The target was a bacterial YHS domain-containing protein, possibly just one domain of it. Its binding site combined helical surface with loops, presenting aromatic and aliphatic side chains among several charged ones.

Target sequence: MRLLSFILLALFTISITAQKTDYNLKKGYVAEGFDVTEYFNNKAIEGNKEFTTTYDGAKFKFASETNLQAFIKTPEKFVPQYGGYCAYAIADKGKKVSIDPETFEIRDGKLYLFYNSWGVNTLEKWNEEGAATLKKKADIEWKTVRNKH

Starting minibinder, 94 residues: SDEEEEAADKAKFKKDRKRMKHQLKMRPKLKAAIAKLTAKIAAQGGNATEEQATELSDQLYALEQLYQDAVNFPKEKKAYKARKREYKRRREEQ

This is the structural model for those sequences.
Amino acid sequence: MRLLSFILLALFTISITAQKTDYNLKKGYVAEGFDVTEYFNNKAIEGNKEFTTTYDGAKFKFASETNLQAFIKTPEKFVPQYGGYCAYAIADKGKKVSIDPETFEIRDGKLYLFYNSWGVNTLEKWNEEGAATLKKKADIEWKTVRNKH
Amino acid sequence: SDEEEEAADKAKFKKDRKRMKHQLKMRPKLKAAIAKLTAKIAAQGGNATEEQATELSDQLYALEQLYQDAVNFPKEKKAYKARKREYKRRREEQ
Repeated sequence: MRLLSFILLALFTISITAQKTDYNLKKGYVAEGFDVTEYFNNKAIEGNKEFTTTYDGAKFKFASETNLQAFIKTPEKFVPQYGGYCAYAIADKGKKVSIDPETFEIRDGKLYLFYNSWGVNTLEKWNEEGAATLKKKADIEWKTVRNKH
Repeated sequence: SDEEEEAADKAKFKKDRKRMKHQLKMRPKLKAAIAKLTAKIAAQGGNATEEQATELSDQLYALEQLYQDAVNFPKEKKAYKARKREYKRRREEQ
């Protein structure tokens, strides 16, 4: 009976989640565990394991209980565009590329995240090439690659 | 003044020419680095950890962006210079 209980507990660790949206879950959380609400205060702040939730099959981490509750109330307000993949790379033929959680832009009330590593800053490219035009391209490309397979 | 504008134009063309020469020099090096890294990724197949695979993919993306810049900058500046020369030529013809 006790041995059977351990076996049942071990077998219960399998979690299958069907996501409609493919999120960038590098380091296990959207935005690498940065608090998605704090970007709207123009801050890139790492979240805390004490304040987590799951939305649309993806884990999010927050810097405070207040921020967690704000997200739960209106999650669509804070969720990064394009699943938290690099917005510039999505505009460039729907490429799903990692991001620097400190390289971001709030545009028209929406959060965009960007690759910024190895001497390449795609937020700079986004602005140089025309953010409004690239946003339109990224919106179109995202529809094609949004689903998790 | 016309003299100040001409001096600024000359300085800008000199700076752009230096960058263009650098970008042209870097293109074959970047292309070779992309090919080498692509082969490294293919040779690892499924043996890389998820973290290792992501790091190599990030490096490849950066090299591809740098190569794209090296290809595009000389073309854009060459076209710009051609348009500016044509504009000045038409004005002289009145």

All structures and binding changes described here were predicted by computation, not observed in experiments.

The starting binder engaged the target through its second helix. Its Tyr61 lay against target Ala89, Val97, Tyr115 and Thr122, while its Ala62 nestled among target Tyr115, Trp118 and Val120. On either side, binder Asp58 and Asp69 formed salt bridges with target Lys26 and Lys125, respectively. This design was the first lead, and each trial was made from, and compared with, the current lead.

Trial 1 changed alanine 62 to glutamine, which was predicted to weaken binding greatly. No reliable pose emerged. The niche that held alanine's methyl group probably could not accept a long polar side chain in the same arrangement.

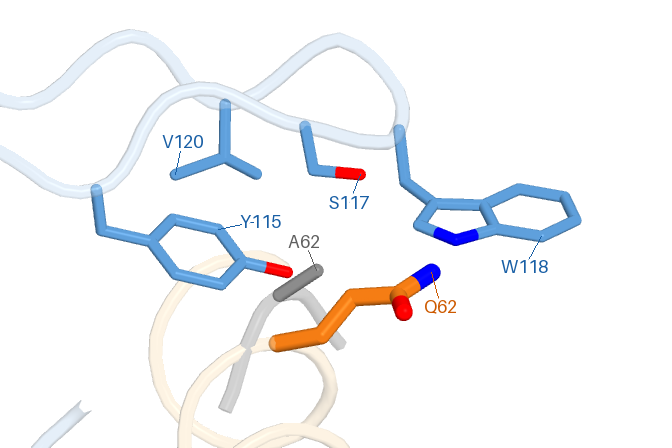
Alanine 62 to glutamine near target Tyr115, Trp118 and Val120, with the old side chain gray, the new one orange and target residues blue. Each close-up shows one of several predicted models, with close polar atoms joined by dashes; the text counts only contacts that most of the models share.

Trial 2 combined threonine 54 to aspartate with tyrosine 61 to glutamine and was far inferior by the score. The binder could not be placed with confidence. Thr54 had touched only target Lys26, whereas Tyr61 had met four residues, so losing the ring was a plausible but unproven cause.

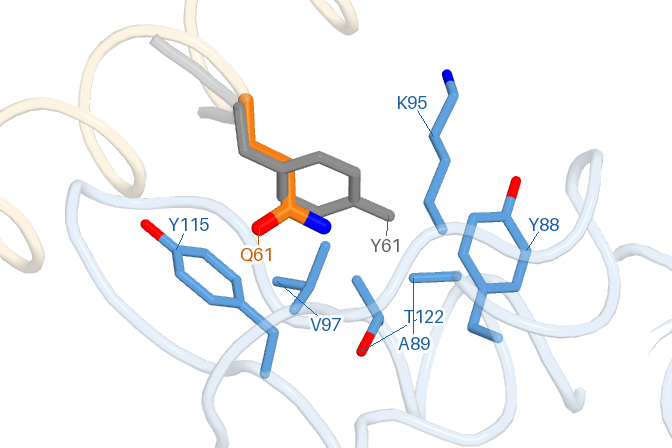
Tyrosine 61 to glutamine, overlaid on the earlier pose, with target Ala89, Val97, Tyr115 and Thr122.

In trial 3, threonine 54 to serine and alanine 62 to histidine were together predicted to be deleterious. The binder docked differently: Ser54 made no lasting contact, and His62 lay against target Val97 and Tyr115, away from Trp118 and Val120. The imidazole may have been too bulky for alanine's niche.

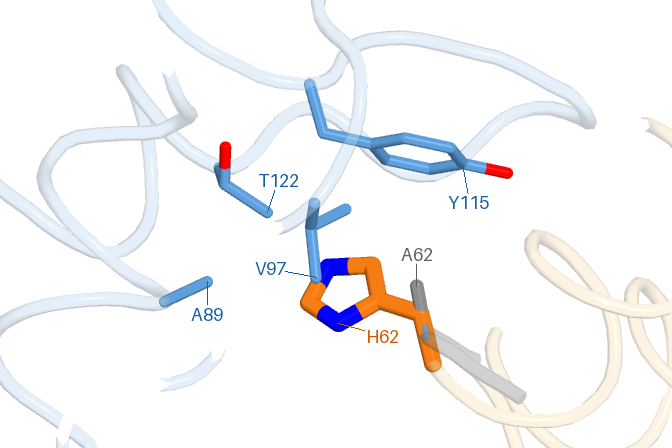
Alanine 62 to histidine near target Val97 and Tyr115, with the old binder overlaid on the new pose.

Trial 4, glutamate 55 to valine plus aspartate 58 to histidine, was predicted to weaken binding sharply. It gave no dependable pose. Glu55 had only grazed target Trp118, but Asp58 had paired with target Lys26 and hydrogen-bonded to Ser98, suggesting that its carboxylate was the greater loss.

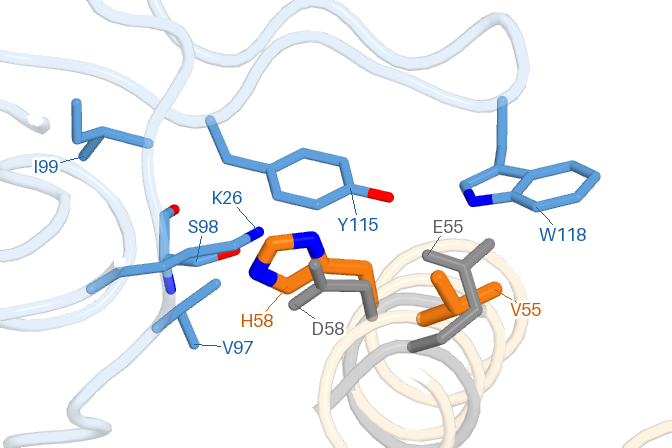
Glutamate 55 to valine and aspartate 58 to histidine, overlaid on the earlier pose, with target Lys26, Ser98 and Trp118.

Trial 5 changed tyrosine 61 to isoleucine and was far inferior by the score. The binder's placement became uncertain. Hydrophobicity alone was apparently insufficient, perhaps because a short, branched side chain lacks the reach and flat face of a ring.

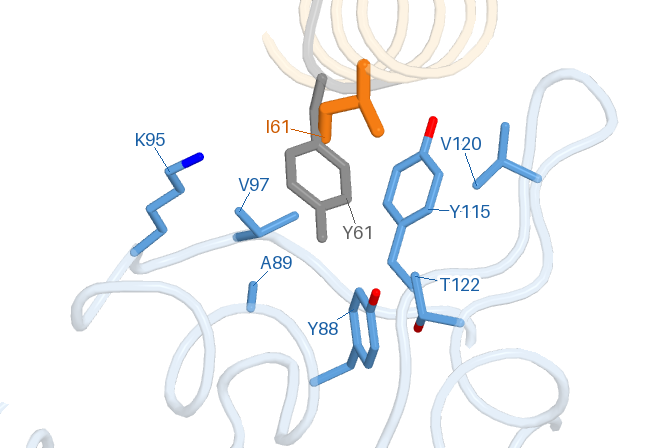
Tyrosine 61 to isoleucine, overlaid on the earlier pose, with target Ala89, Val97 and Tyr115.

Trial 6 paired tyrosine 61 to tryptophan with alanine 62 to valine and was predicted to be deleterious. Trp61 packed broadly and hydrogen-bonded to target Asp92, but Val62 retained only target Tyr115, and binder Thr54 and Asp58 lost target Lys26. A well-connected new residue thus did not guarantee a better interface.

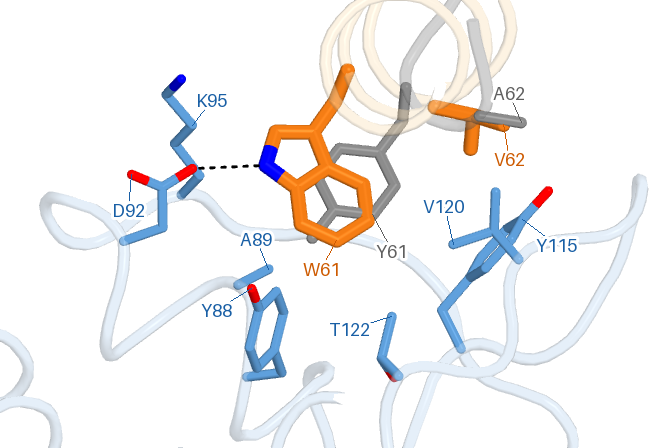
Tyrosine 61 to tryptophan and alanine 62 to valine, with target Tyr88, Asp92 and Tyr115.

Trial 7, glutamate 55 to asparagine with aspartate 69 to glutamate, was predicted to be neutral, and neither mutation was kept. Position 55 still only brushed target Trp118, and the longer acid at 69 preserved the salt bridge to target Lys125. A new bridge from binder Glu64 to target Lys95 brought no net gain.

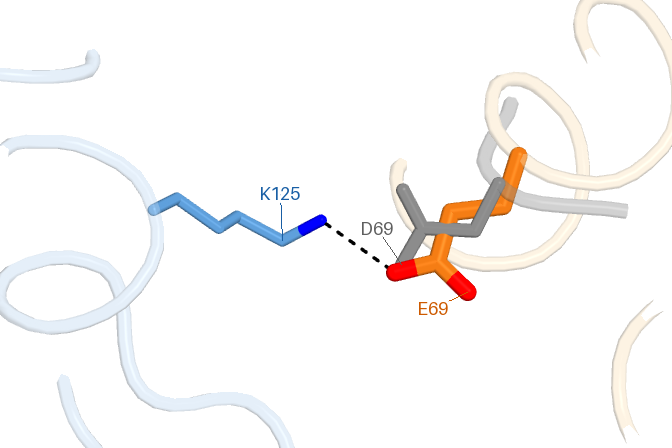
Aspartate 69 to glutamate beside target Lys125.

In trial 8, alanine 62 to valine alone was predicted to weaken binding. The pose shifted, with Val62 exchanging target Trp118 and Val120 for Val97. The contacts with target Lys26 vanished as in trial 6, suggesting that valine's branching was enough to displace the helix.

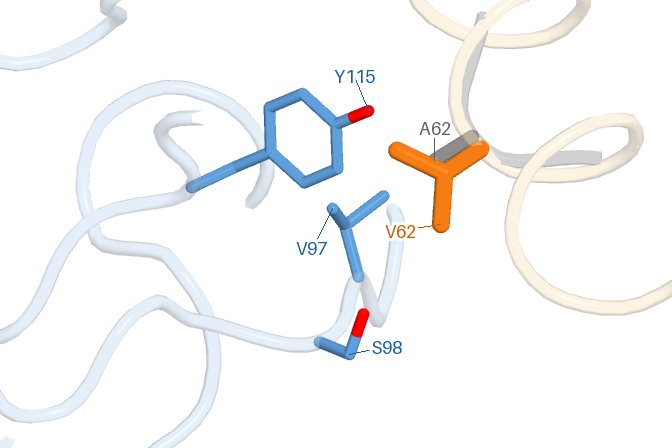
Alanine 62 to valine near target Val97 and Tyr115, with the old binder overlaid on the new pose.

Trial 9 changed leucine 66 to lysine and was predicted to be strongly deleterious. Leucine had rested on target Val120, and the mutant had no trustworthy pose. A charge was probably costly against this nonpolar surface.

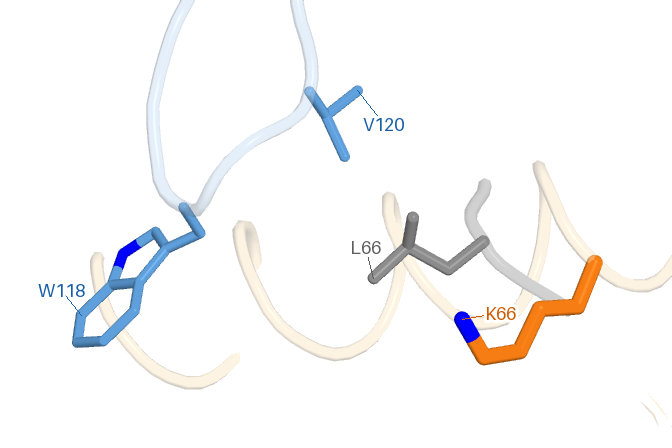
Leucine 66 to lysine, overlaid on the earlier pose, with target Trp118 and Val120.

Trial 10 changed glutamine 65 to leucine, which was predicted to strengthen binding greatly. Leu65 kept glutamine's contacts with target Val120 and Lys125 and added Tyr88. A nonpolar side chain likely suited this patch well enough to outweigh lost contacts with target Lys26 and new like-charge approaches from the binder's first helix. This design became the current lead.

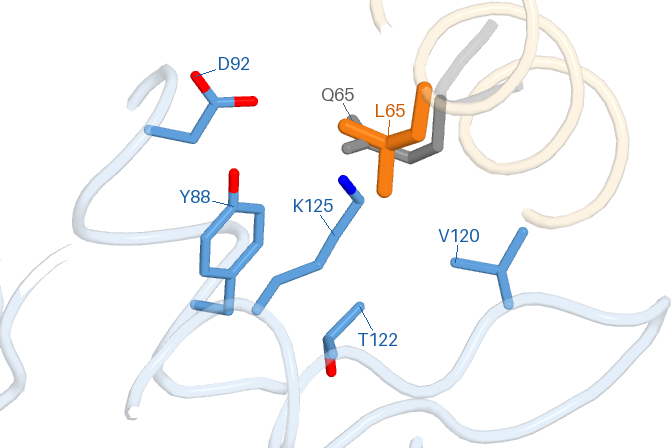
Glutamine 65 to leucine, with target Tyr88, Val120 and Lys125.

Trial 11, alanine 62 to glutamate, was inferior to the new lead by the score. In a different pose, Glu62 left target Tyr115 and Val120 to touch Val97 and hydrogen-bond with Ser98. The carboxylate found a polar partner, but seemingly at the expense of a better overall fit.

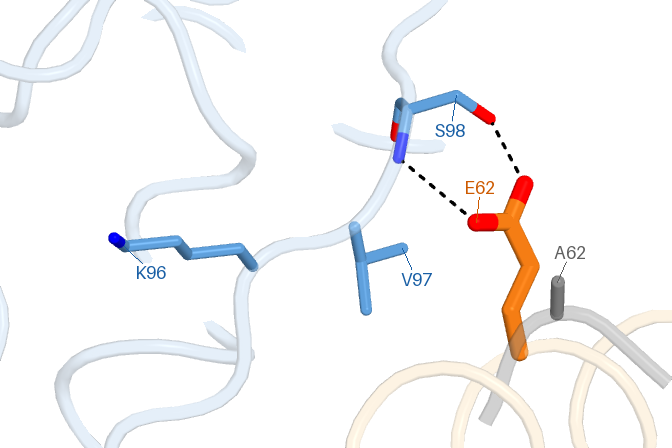
Alanine 62 to glutamate near target Val97 and Ser98, with the old binder overlaid on the new pose.

In trial 12, alanine 62 to glycine was predicted to weaken binding. Gly62 scarcely reached target Tyr115 and Val120, and binder Tyr61 lost a hydrogen bond it had made to target Asp92, although binder Asp58 regained target Lys26. Reduced packing and glycine's low helix propensity may both have contributed.

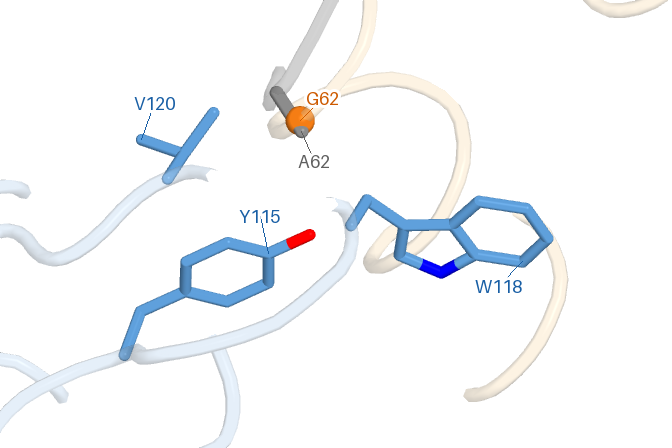
Alanine 62 to glycine, with target Tyr115, Trp118 and Val120.

Trial 13 combined aspartate 58 to tyrosine with alanine 62 to tryptophan and was predicted to be neutral. Tyr58 replaced hydrogen bonds to target Ser98 with packing, and Trp62 lay against target Tyr115 and Trp118. In the shifted pose, binder Leu65 lost target Tyr88 while the first helix gained target Gly119 and Glu124. These exchanges may have balanced, and the lead stayed unchanged.

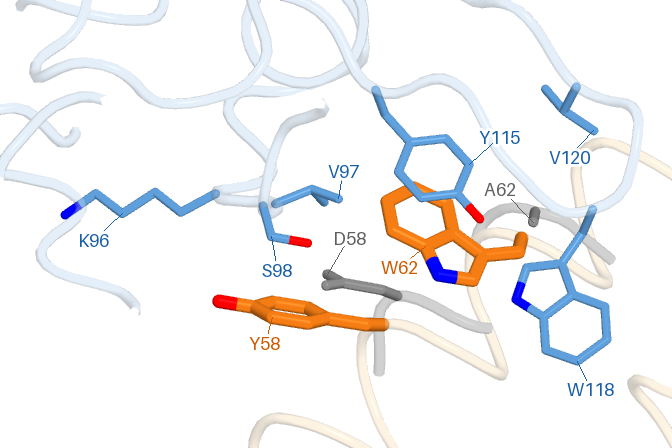
Aspartate 58 to tyrosine and alanine 62 to tryptophan, with target Ser98, Tyr115 and Trp118.

Trial 14, methionine 20 to asparagine, was about equal by the score and was not retained. Neither side chain at this first-helix position made sustained contact with the target, which probably explained the tolerance.

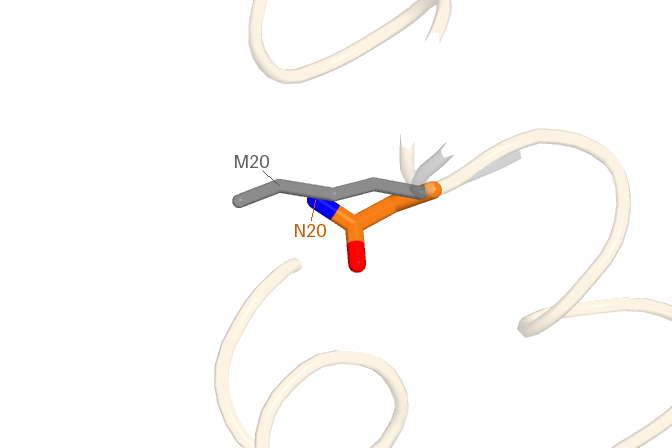
Methionine 20 to asparagine, with no target residue near enough to draw.

Trial 15 combined glutamine 59 to methionine with alanine 62 to glycine and was predicted to be strongly beneficial. Local contacts did not explain this: Met59 merely brushed target Trp118, where glutamine had packed, and Gly62 hardly touched target Tyr115 and Val120. In the first helix, however, Gln23 gained a hydrogen bond to the backbone of target Gly119, and Met26 settled against target Trp118. Comparison with trial 12 showed that Met59 made the difference when Gly62 was present, perhaps by helping both helices engage. Whether Met59 needed the glycine was untested. Both joined Leu65 in the current lead.

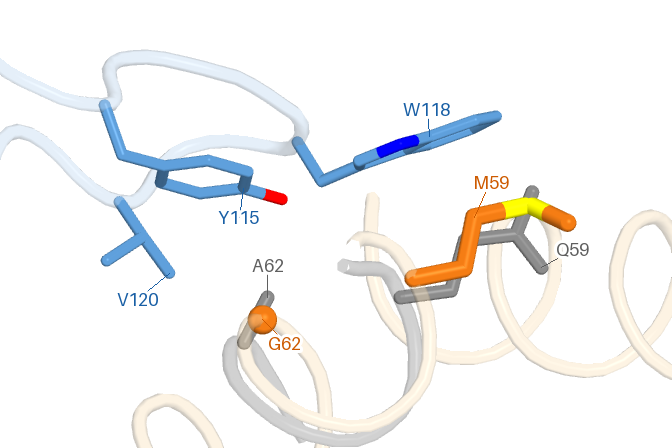
Glutamine 59 to methionine and alanine 62 to glycine, with target Tyr115, Trp118 and Val120.

In trial 16, leucine 66 to alanine plus aspartate 69 to histidine was predicted to leave binding about the same, and the pair was not kept. Ala66 nearly lost target Val120, and His69 gave up the bridge to target Lys125. New packing of binder His22 and Gln23 against target Gly119 and Val120, respectively, may have compensated.

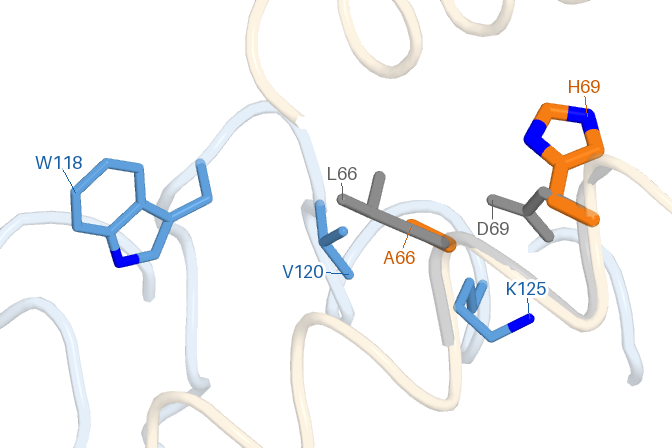
Leucine 66 to alanine and aspartate 69 to histidine, with target Val120 and Lys125.

Trial 17, glycine 45 to glutamate, was far inferior by the score. This loop position had no persistent target contact before or after, yet binder Gln23 and Met26 lost their hold on target Gly119 and Trp118. Glycine permits unusual backbone angles, so the loop may have needed it to align the helices.

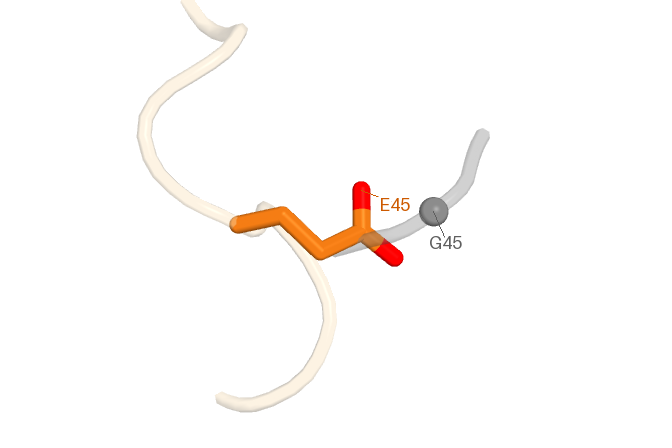
Glycine 45 to glutamate, with the old binder overlaid on the new pose and no target residue near enough to draw.

Trial 18 paired methionine 26 to tryptophan with leucine 65 to lysine and was predicted to be neutral. Trp26 kept target Trp118 and added Gly119. Lys65 lost target Tyr88 and formed a salt bridge with Asp92, but also approached the target's positively charged Lys95. Gains and losses apparently offset each other, and neither mutation was retained.

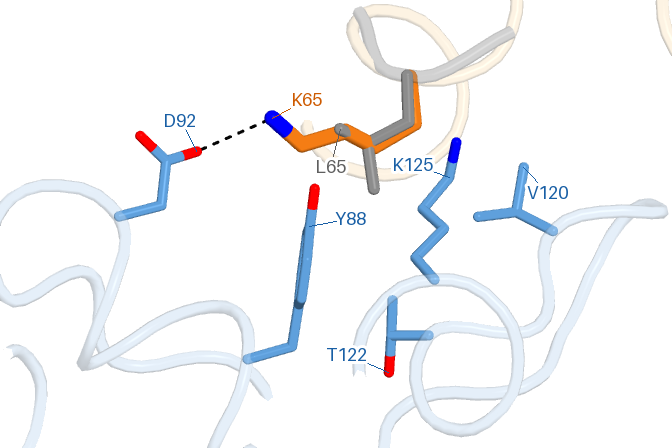
Leucine 65 to lysine, with target Tyr88, Asp92 and Val120.

The best design came from trial 15 and was far superior to the start by the score. It carried glutamine 59 to methionine, alanine 62 to glycine and glutamine 65 to leucine, and its interface was predicted with confidence.

Final sequence: SDEEEEAADKAKFKKDRKRMKHQLKMRPKLKAAIAKLTAKIAAQGGNATEEQATELSDMLYGLELLYQDAVNFPKEKKAYKARKREYKRRREEQ

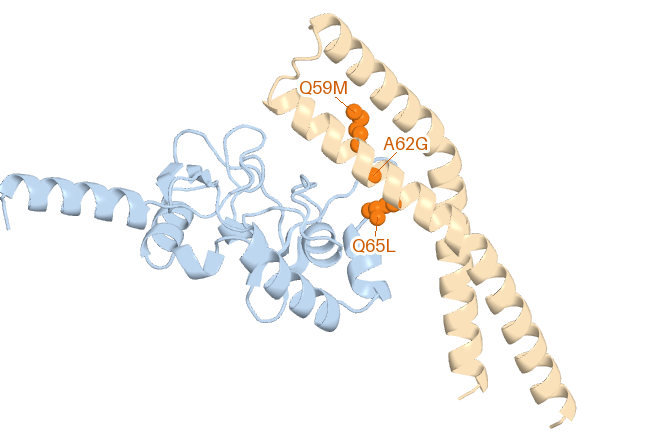
The final complex, with the target pale blue, the binder pale orange and side chains that differ from the start as orange spheres.

Overall, the predictions favored a binder that engaged this target with two helices. On the second, they favored tyrosine at 61, packing against target Ala89 and Val97 and hydrogen-bonding to Asp92; leucine at 65 against target Tyr88 and Val120; and aspartate at 58 near target Lys26 and Ser98. Position 62 did best when small, as alanine or as glycine accompanied by Met59, although tryptophan was tolerated alongside Tyr58. On the first helix, the best model placed nonpolar Met26, Leu30 and Ala33 against target Trp118, polar Gln23 at target Gly119, and Arg19 by target Glu124 and Glu128.

The predictions disfavored removing the ring at 61, putting valine or a medium-sized polar residue at 62, introducing lysine at 66, or exchanging loop Gly45 for glutamate. Individual salt bridges appeared more negotiable than nonpolar fit and the alignment of the two helices.